Side-chain replacements in a minibinder against EngB

The binder covered a largely helical face of its target, the probable GTP-binding protein EngB from unclassified Pelagibacteraceae, together with some neighboring loops.

Target sequence: MNNVTSYFKKKTDFLLSATQPRQYPNVVFPEVAFIGRSNVGKSSLINAVFMKKLAHISNTPGKTRQINFFNHGDSMMVVDLPGYGFAKISQKEAYKISDLVSQYLTTRENLKKIFVLIDNGLGAKKIDIEMINAMQSIKDKIFICYTKSDKKIKEKSVYVDELADYDQLTVSSKTNDNIFELQKKILEIL

Starting binder sequence: QLSEEELRLYIRMKRGLLRIMLRYMASGSSDDDDDDDDDDEIEKEVDELMEKYQEEELEELLQ

Modelled complex:
């Protein structure tokens, strides 16, 4: 118990932003990455898990065109990926983001887990399934986080059975429900 | 640099992600809506964008 909390209390510092692989940090730390649709609560979840308020987490829908790297405790890289389901982006921007994310996910050997965030109240939608299917080549790294578990479920997702075989947790950054369990899962990559 | 298999997986994932991005780029609706209208139109746009920009990338990758 104290080992998990003690680890996540370590410093987490913004390191750099990258738009191409040559800019990625040249360190051997295992990496955990976070991705999700706009307004799924990505920044709030990362802040709750790492027990601090991080600057530079992508929180503007359609404006994040880069990958943000954070050094946690000189032992883990926390990676903030641009989301999906943006409004009002150009075709060129859509291509650039798709290229940026696919390059990272398919080529970065340091990546150990990709946390796909889904709003628990809304449940998985077809586009979430499309996202997960697009990542089939790294299926063994996918972890599903159902966020905002403090809110009522508005409708049952027709995709619950399709996602049941993935590692997953339902969490709330507002109430801290299952944040400790998520921390334990993240720490396992070490 | 990339092996033939690695390049194929990278391109496959990029196509999938691009499809997702294009599906939502013109949406004025709520973030929590699924919208699979215009699938044929989106696939055409994916093919066009991949063709347009992939040639530039291949020139850089093939050094």
């Amino acid at each position: 118990m104290n080992n998990v909390t003690s680890y996540f209390k370590k410093k987490t510092d913004f390191l750099l932003s990258a738009t191409q692989p040559r800019q990625y940090p040249n360190v051997v730390f295992p990496e955990v990455a976070f991705i999700g649709r706009s307004n799924v609560g990505k920044s709030s979840l990362i802040n709750a898990v790492f027990m601090k308020k991080l600057a530079h987490i992508s929180n503007t829908p359609g404006k994040t065109r880069q990958i943000n790297f954070f050094n946690h405790g000189d032992s883990m890289m926390v990676v903030d990926l641009p989301g999906y389901g943006f409004a009002k982006i150009s075709q060129k921007e859509a291509y650039k983001i798709s290229d940026l994310v696919s390059q990272y996910l398919t080529t970065r050997e340091n990546l150990k887990k990709i946390f796909v965030l889904i709003d628990n109240g809304l449940g998985a939608k077809k586009i979430d399934i499309e996202m997960i299917n697009a990542m089939q080549s790294i299926k063994d790294k996918i972890f599903i986080c159902y966020t905002k578990s403090d809110k009522k479920i508005k409708e049952k997702s027709v995709y619950v059975d399709e996602l049941a075989d993935y590692d997953q947790l339902t969490v709330s950054s507002k109430t801290n429900d299952n944040i400790f369990e998520l921390q334990k899962k993240i720490l396992e990559i070490l | 640099q990339l092996s033939e298999e690695e390049l194929r997986l990278y391109i496959r994932m990029k196509r999938g992600l691009l499809r997702i991005m294009l599906r939502y780029m013109a949406s004025g609706s709520s973030d929590d809506d699924d919208d699979d209208d215009d699938d044929d139109e989106i696939e055409k746009e994916v093919d066009e964008l991949m063709e347009k920009y992939q040639e530039e990338e291949l020139e850089e990758l093939l050094q």

The binder's first helix lay between the target helices bearing Tyr95 and Met131, reaching the loop around Gly85, while its second helix passed over target Gln91 and Tyr95. Every structure here, and every gain, loss or tie, was computed rather than measured. Throughout, the replaced residues belong to the binder and the residues they touch belong to the target.

1. M13F+Y24W changed Met13, which lay against Ser102, Leu105, Thr106 and Met135, and Tyr24, which touched Gly85 and Ile127. Built from the starting design, this variant was predicted to be much the weaker binder. Phe13 lost Thr106, and Trp24 traded Gly85 for Phe86. Either bulkier side chain may have kept the helix from settling, and the starting design remained the running best.

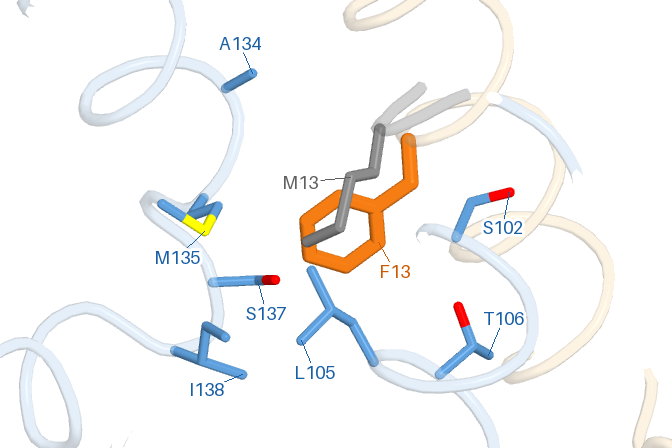
M13F is shown near target Ser102, Leu105, Thr106 and Met135, with the old side chain gray, the new one orange and target residues blue. Dashes in these pictures mark polar contacts in a single prediction; the discussion ignores those that don't recur across predictions.

2. In L18Q+Y53V, the outgoing Leu18 had rested on Ala94 and Tyr95, and Tyr53 on Lys92 and Tyr95. Relative to the running best, the variant was predicted to bind far worse. Gln18 retained only Ser98, Val53 no longer reached Lys92, and binder Lys14 lost its hold on Tyr95. Thinning the nonpolar cover around that target ring was the likely cost.

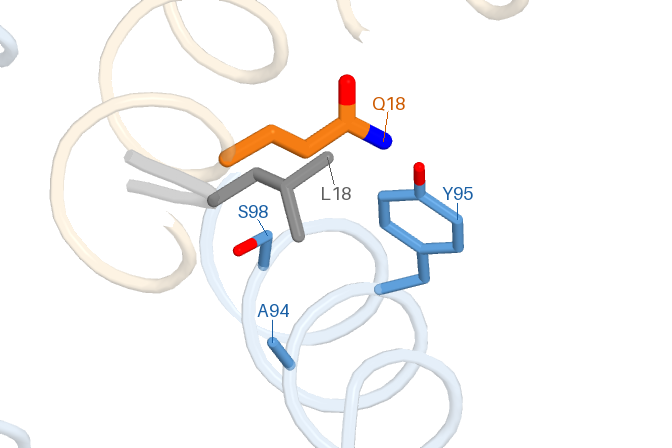
L18Q is shown with target Ala94, Tyr95 and Ser98.

3. L9F+K14M+I20V replaced Leu9 beside Ser137, Lys14 with its salt bridge to Asp99 and hydrogen bond to Tyr95, and Ile20 against Ile127, Glu130 and Met131. The computed binding call was a loss. Phe9 and Val20 both reached additional target residues, but Met14 could make neither of the lysine's polar links, which may have outweighed the extra packing.

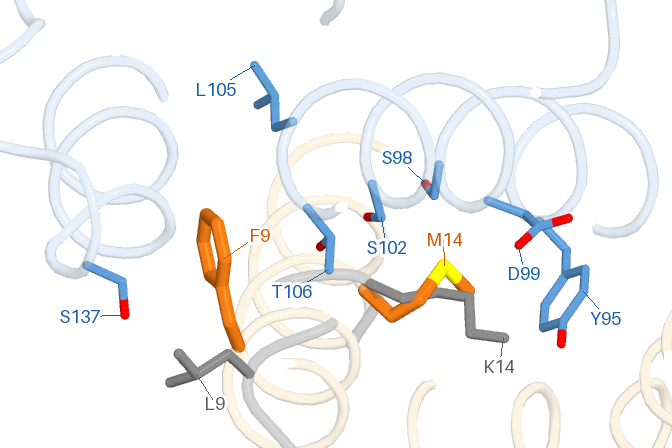
K14M and L9F are shown with target Tyr95, Asp99, Leu105, Thr106 and Ser137.

4. M21V+Y24N altered Met21, which reached Tyr84, Phe86, Ala94 and Ile97, and Tyr24, which sat against Gly85 and Ile127. Engineered into the running best, the pair loosened predicted binding. Asn24 hydrogen-bonded to the Gly85 backbone, but Val21 touched only Ala94. Shortening both side chains probably left the target loop poorly supported.

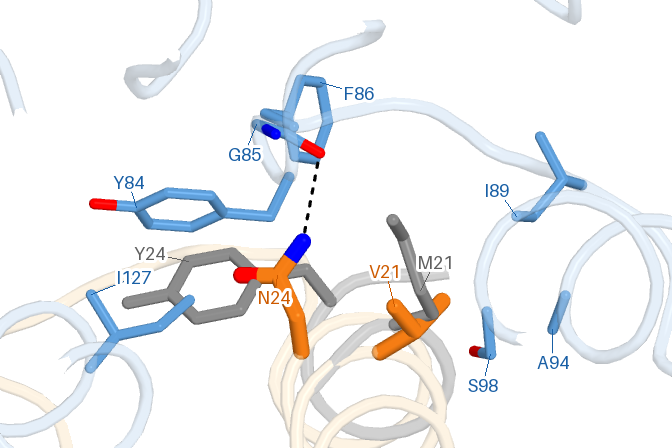
M21V and Y24N are shown with target Gly85, Phe86, Ala94 and Ile127.

5. L18T+R23Y removed Leu18 from Ala94 and Tyr95, and Arg23 from its salt bridge with Glu130. This variant was modelled as weaker than the running best. Thr18 kept Tyr95 but not Ala94, Tyr23 leaned on Ile127, and binder Lys14 again lost Tyr95. Either the missing charge pair or the smaller side chain at 18 could have been responsible.

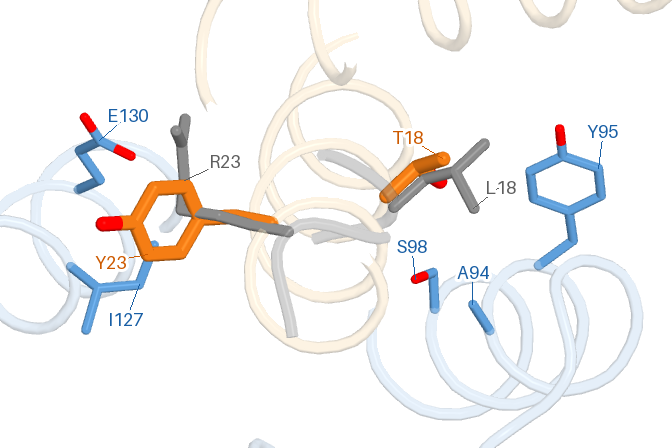
L18T and R23Y are shown with target Ala94, Tyr95, Ile127 and Glu130.

6. L2F+Y10F+L18E changed Leu2 against Thr107, Tyr10 with its hydrogen bond to Asp99, and Leu18 over Ala94 and Tyr95. Compared with the running best, it was expected to bind far worse. No reliable placement emerged, so contacts could not explain the result. Chemically, Phe10 lacked the hydroxyl that could serve Asp99, and Glu18 brought charge to a nonpolar site.

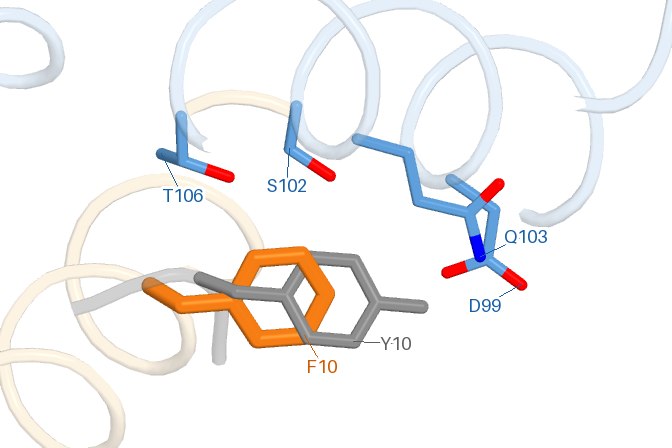
Y10F is shown with target Asp99, Ser102, Gln103 and Thr106.

7. I20N+Y24W+M25W replaced Ile20 against Ile127, Glu130 and Met131, Tyr24 beside Gly85 and Ile127, and Met25, which touched Ile89 and shared a backbone hydrogen bond with Lys88. The prediction was a large loss. The tryptophans spread along the target loop, and Asn20 hydrogen-bonded to the Ile127 backbone but left Met131. Binder Met13 lost Met135 and binder Lys14 lost Tyr95, suggesting that the added bulk shifted the helix.

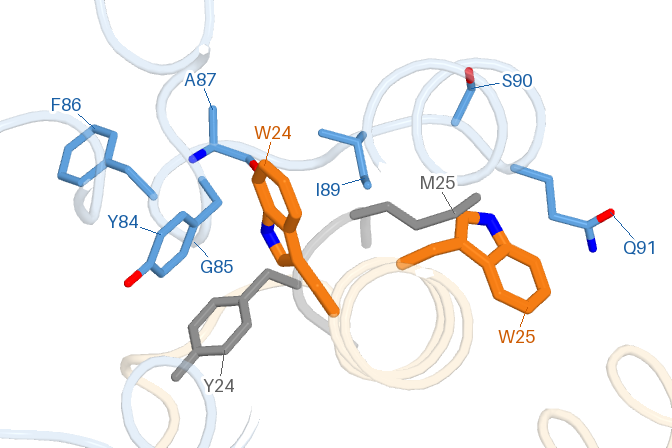
Y24W and M25W are shown along the target stretch from Tyr84 to Gln91.

8. L17M+M21I changed Leu17, nestled among Ser98, Val101, Ser102 and Met131, and Met21, which spanned Tyr84, Phe86, Ala94 and Ile97. The replacements preserved predicted binding but were not carried forward. Met17 traded Ser102 for Met135, while Ile21 kept only Ala94 and Ile97. Both remained sizeable and nonpolar, which apparently sufficed.

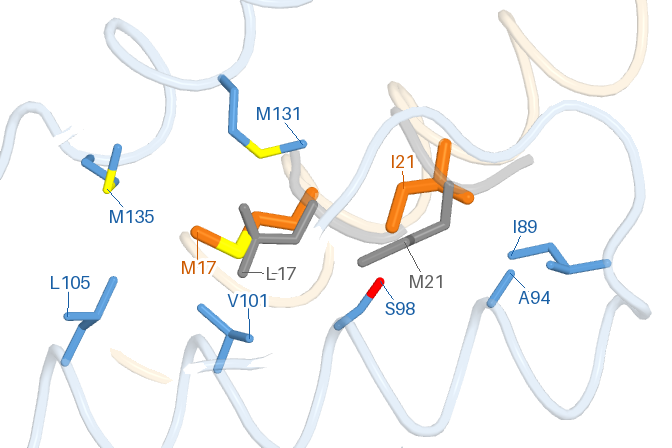
L17M and M21I are shown with target Ala94, Val101, Met131 and Met135.

9. K14Y+L18Y+M21T replaced successive turns of the first helix: Lys14 at Tyr95 and Asp99, Leu18 at Ala94 and Tyr95, and Met21 at Tyr84 and Phe86. The variant came out much weaker than the running best in the prediction, and its position on the target was uncertain. Crowded rings and the loss of the lysine's charge were plausible causes, though no contacts were available to check.

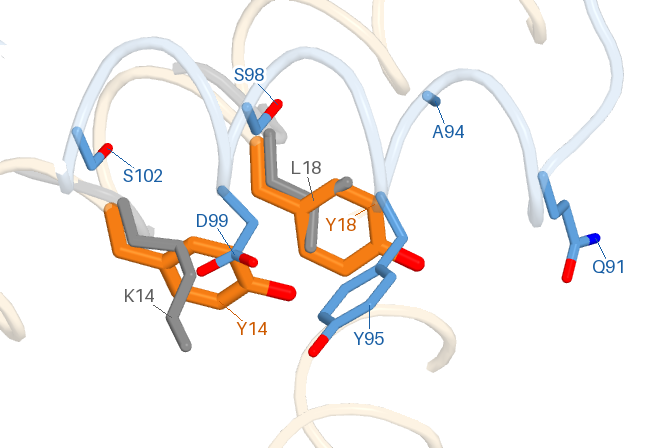
K14Y and L18Y are shown with target Ala94, Tyr95, Ser98 and Asp99.

10. L17Q+Y53M took Leu17 from the pocket around Val101 and Met131, and Tyr53 from Lys92 and Tyr95. Against the running best, it was expected to bind far worse, and no trustworthy complex was obtained. A polar amide would be costly to bury in that greasy pocket, although losing the ring at 53 may also have mattered.

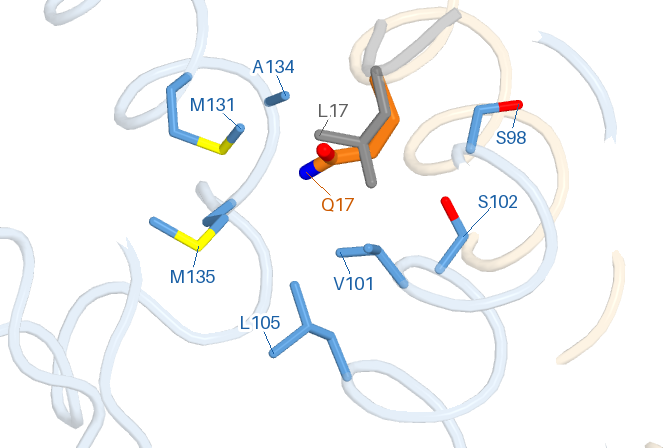
L17Q is shown with target Val101, Leu105, Met131 and Met135.

11. L17M+Y24E+M25I changed Leu17 at Val101 and Met131, Tyr24 at Gly85 and Ile127, and Met25 at Lys88 and Ile89. The computed call was essentially no change, so the running best stood. Met17 added Met135, Glu24 kept the tyrosine's neighbors, and Ile25 held Ile89 without the backbone bond to Lys88. A ring at 24 therefore seemed dispensable in this combination.

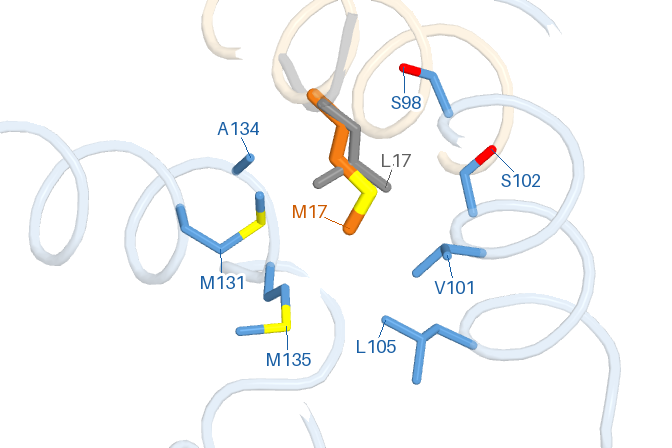
L17M is shown with target Ser98, Val101, Ser102, Met131 and Met135.

12. L22F+L49H+E57A altered Leu22, which grazed Gln91 and Ala94, Leu49, which rested on Gln91, and Glu57, which hydrogen-bonded to Tyr95 near the like-charged Asp99. Together they greatly loosened predicted binding, leaving no dependable model of the complex. Ala57 could not supply that hydrogen bond, and the other replacements may have disturbed packing between the binder's helices, but the cause remained unresolved.

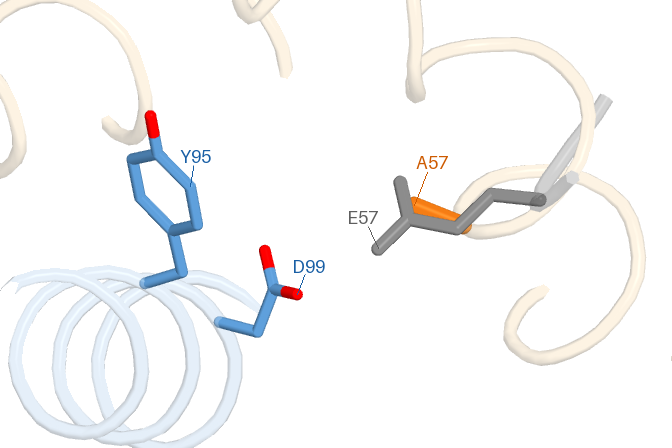
E57A is shown with target Tyr95 and Asp99.

13. M21Q+E57D replaced Met21, set against Tyr84, Phe86, Ala94 and Ile97, and Glu57, the hydrogen-bond partner of Tyr95. This variant was predicted to be the stronger binder and became the running best. Gln21 hydrogen-bonded to the backbone of Gly85 and Phe86, and binder Tyr24 gained a hydrogen bond to target Arg37. Asp57 kept the Tyr95 bond and stayed close to Asp99. An amide long enough to satisfy the loop's backbone was an attractive explanation, although neither replacement was tested alone.

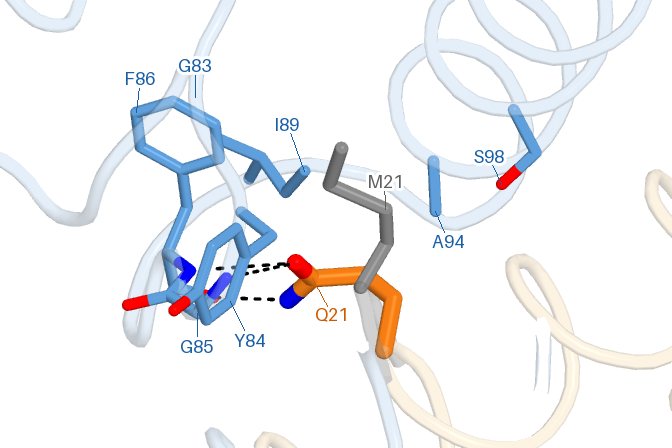
M21Q is shown with target Gly85, Phe86, Ile89 and Ala94.

14. L17F+E45I+Q54L changed Leu17 among Ser98, Val101, Ser102 and Met131, along with Glu45 and Gln54, which only brushed Gln91 and Tyr95, respectively. Relative to the new running best, it was predicted to bind better, and all three replacements were carried forward. Phe17 kept the leucine's contacts and added Leu105, Ala134 and Met135. Ile45 and Leu54 remained marginal, though binder Leu22 now settled against Gln91. Fuller occupation of the nonpolar pocket seemed the likeliest reason, but the other two replacements may have helped.

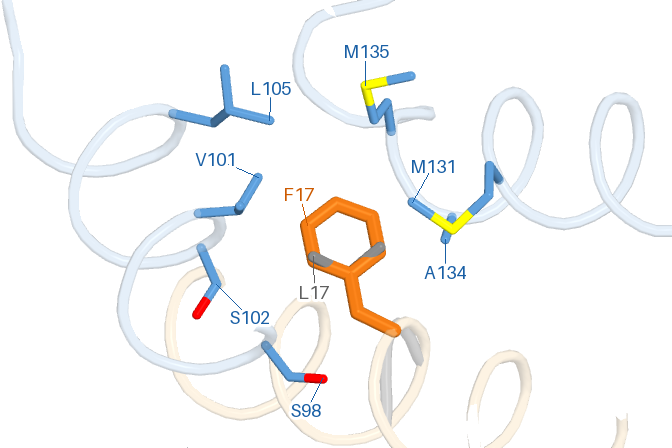
L17F is shown with target Val101, Leu105, Met131, Ala134 and Met135.

15. I20A+S30A replaced Ile20, which lay on Ile127, Glu130 and Met131, and loop residue Ser30, which had no lasting target contact. The predicted result was about a tie, and the pair was not kept. Ala20 lost Ile127 and binder Gln21 no longer rested on Phe86, while Ala30 picked up Lys125. These small changes may have offset one another.

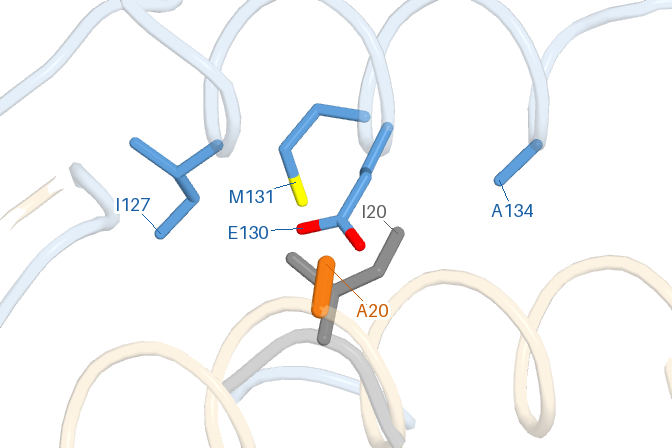
I20A is shown with target Ile127, Glu130, Met131 and Ala134.

16. I20A+D33E again shortened Ile20 at Ile127, Glu130 and Met131, this time also replacing Asp33, which just skimmed Lys126. These replacements left predicted binding about level and were not adopted. Ala20 again kept Glu130 and Met131. Glu33 made no persistent contact, but binder Asp34 formed a salt bridge with Lys126. Both alanine variants suggested that position 20 needed little bulk in this background.

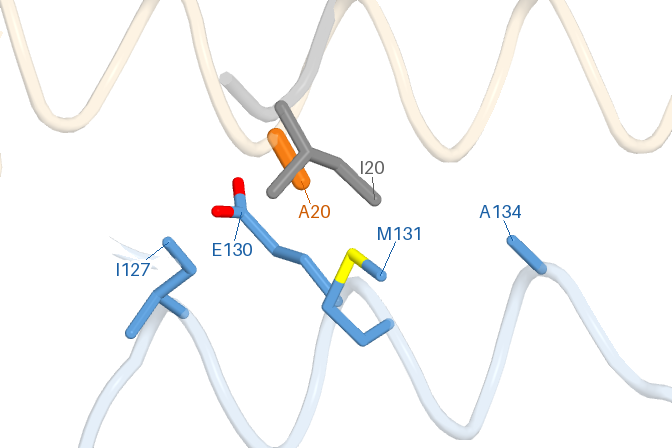
I20A is shown beside target Ile127, Glu130 and Met131.

The best design overall was variant 14, carrying L17F+M21Q+E45I+Q54L+E57D. It was predicted to bind better than the starting design, with a confidently modelled interface.

Final binder sequence: QLSEEELRLYIRMKRGFLRIQLRYMASGSSDDDDDDDDDDEIEKIVDELMEKYLEEDLEELLQ

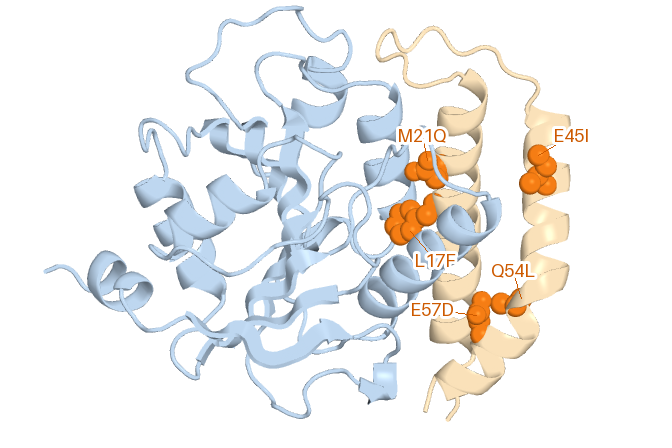
The final complex is shown with the target pale blue, the binder pale orange and the side chains that differ from the start as orange spheres.

The predictions favored an interface carried mainly by the binder's first helix. Position 17 suited a large nonpolar side chain, best phenylalanine, in the target pocket lined by Val101, Leu105, Met131 and Met135. Position 21 suited glutamine directed at the target's Gly85 and Phe86 backbone. Around target Tyr95 and Asp99, the favored designs kept binder Tyr10, Lys14, Leu18 and Tyr53, with an acidic hydrogen-bond acceptor at 57. They also kept binder Met13 near target Leu105 and binder Arg23 opposite target Glu130, while position 20 tolerated alanine.

The predictions argued against glutamine at 17, polar or charged replacements at 18, valine or threonine at 21, tryptophan at 24 and loss of the charge at 14. Since every variant combined replacements, each of these preferences remained an inference.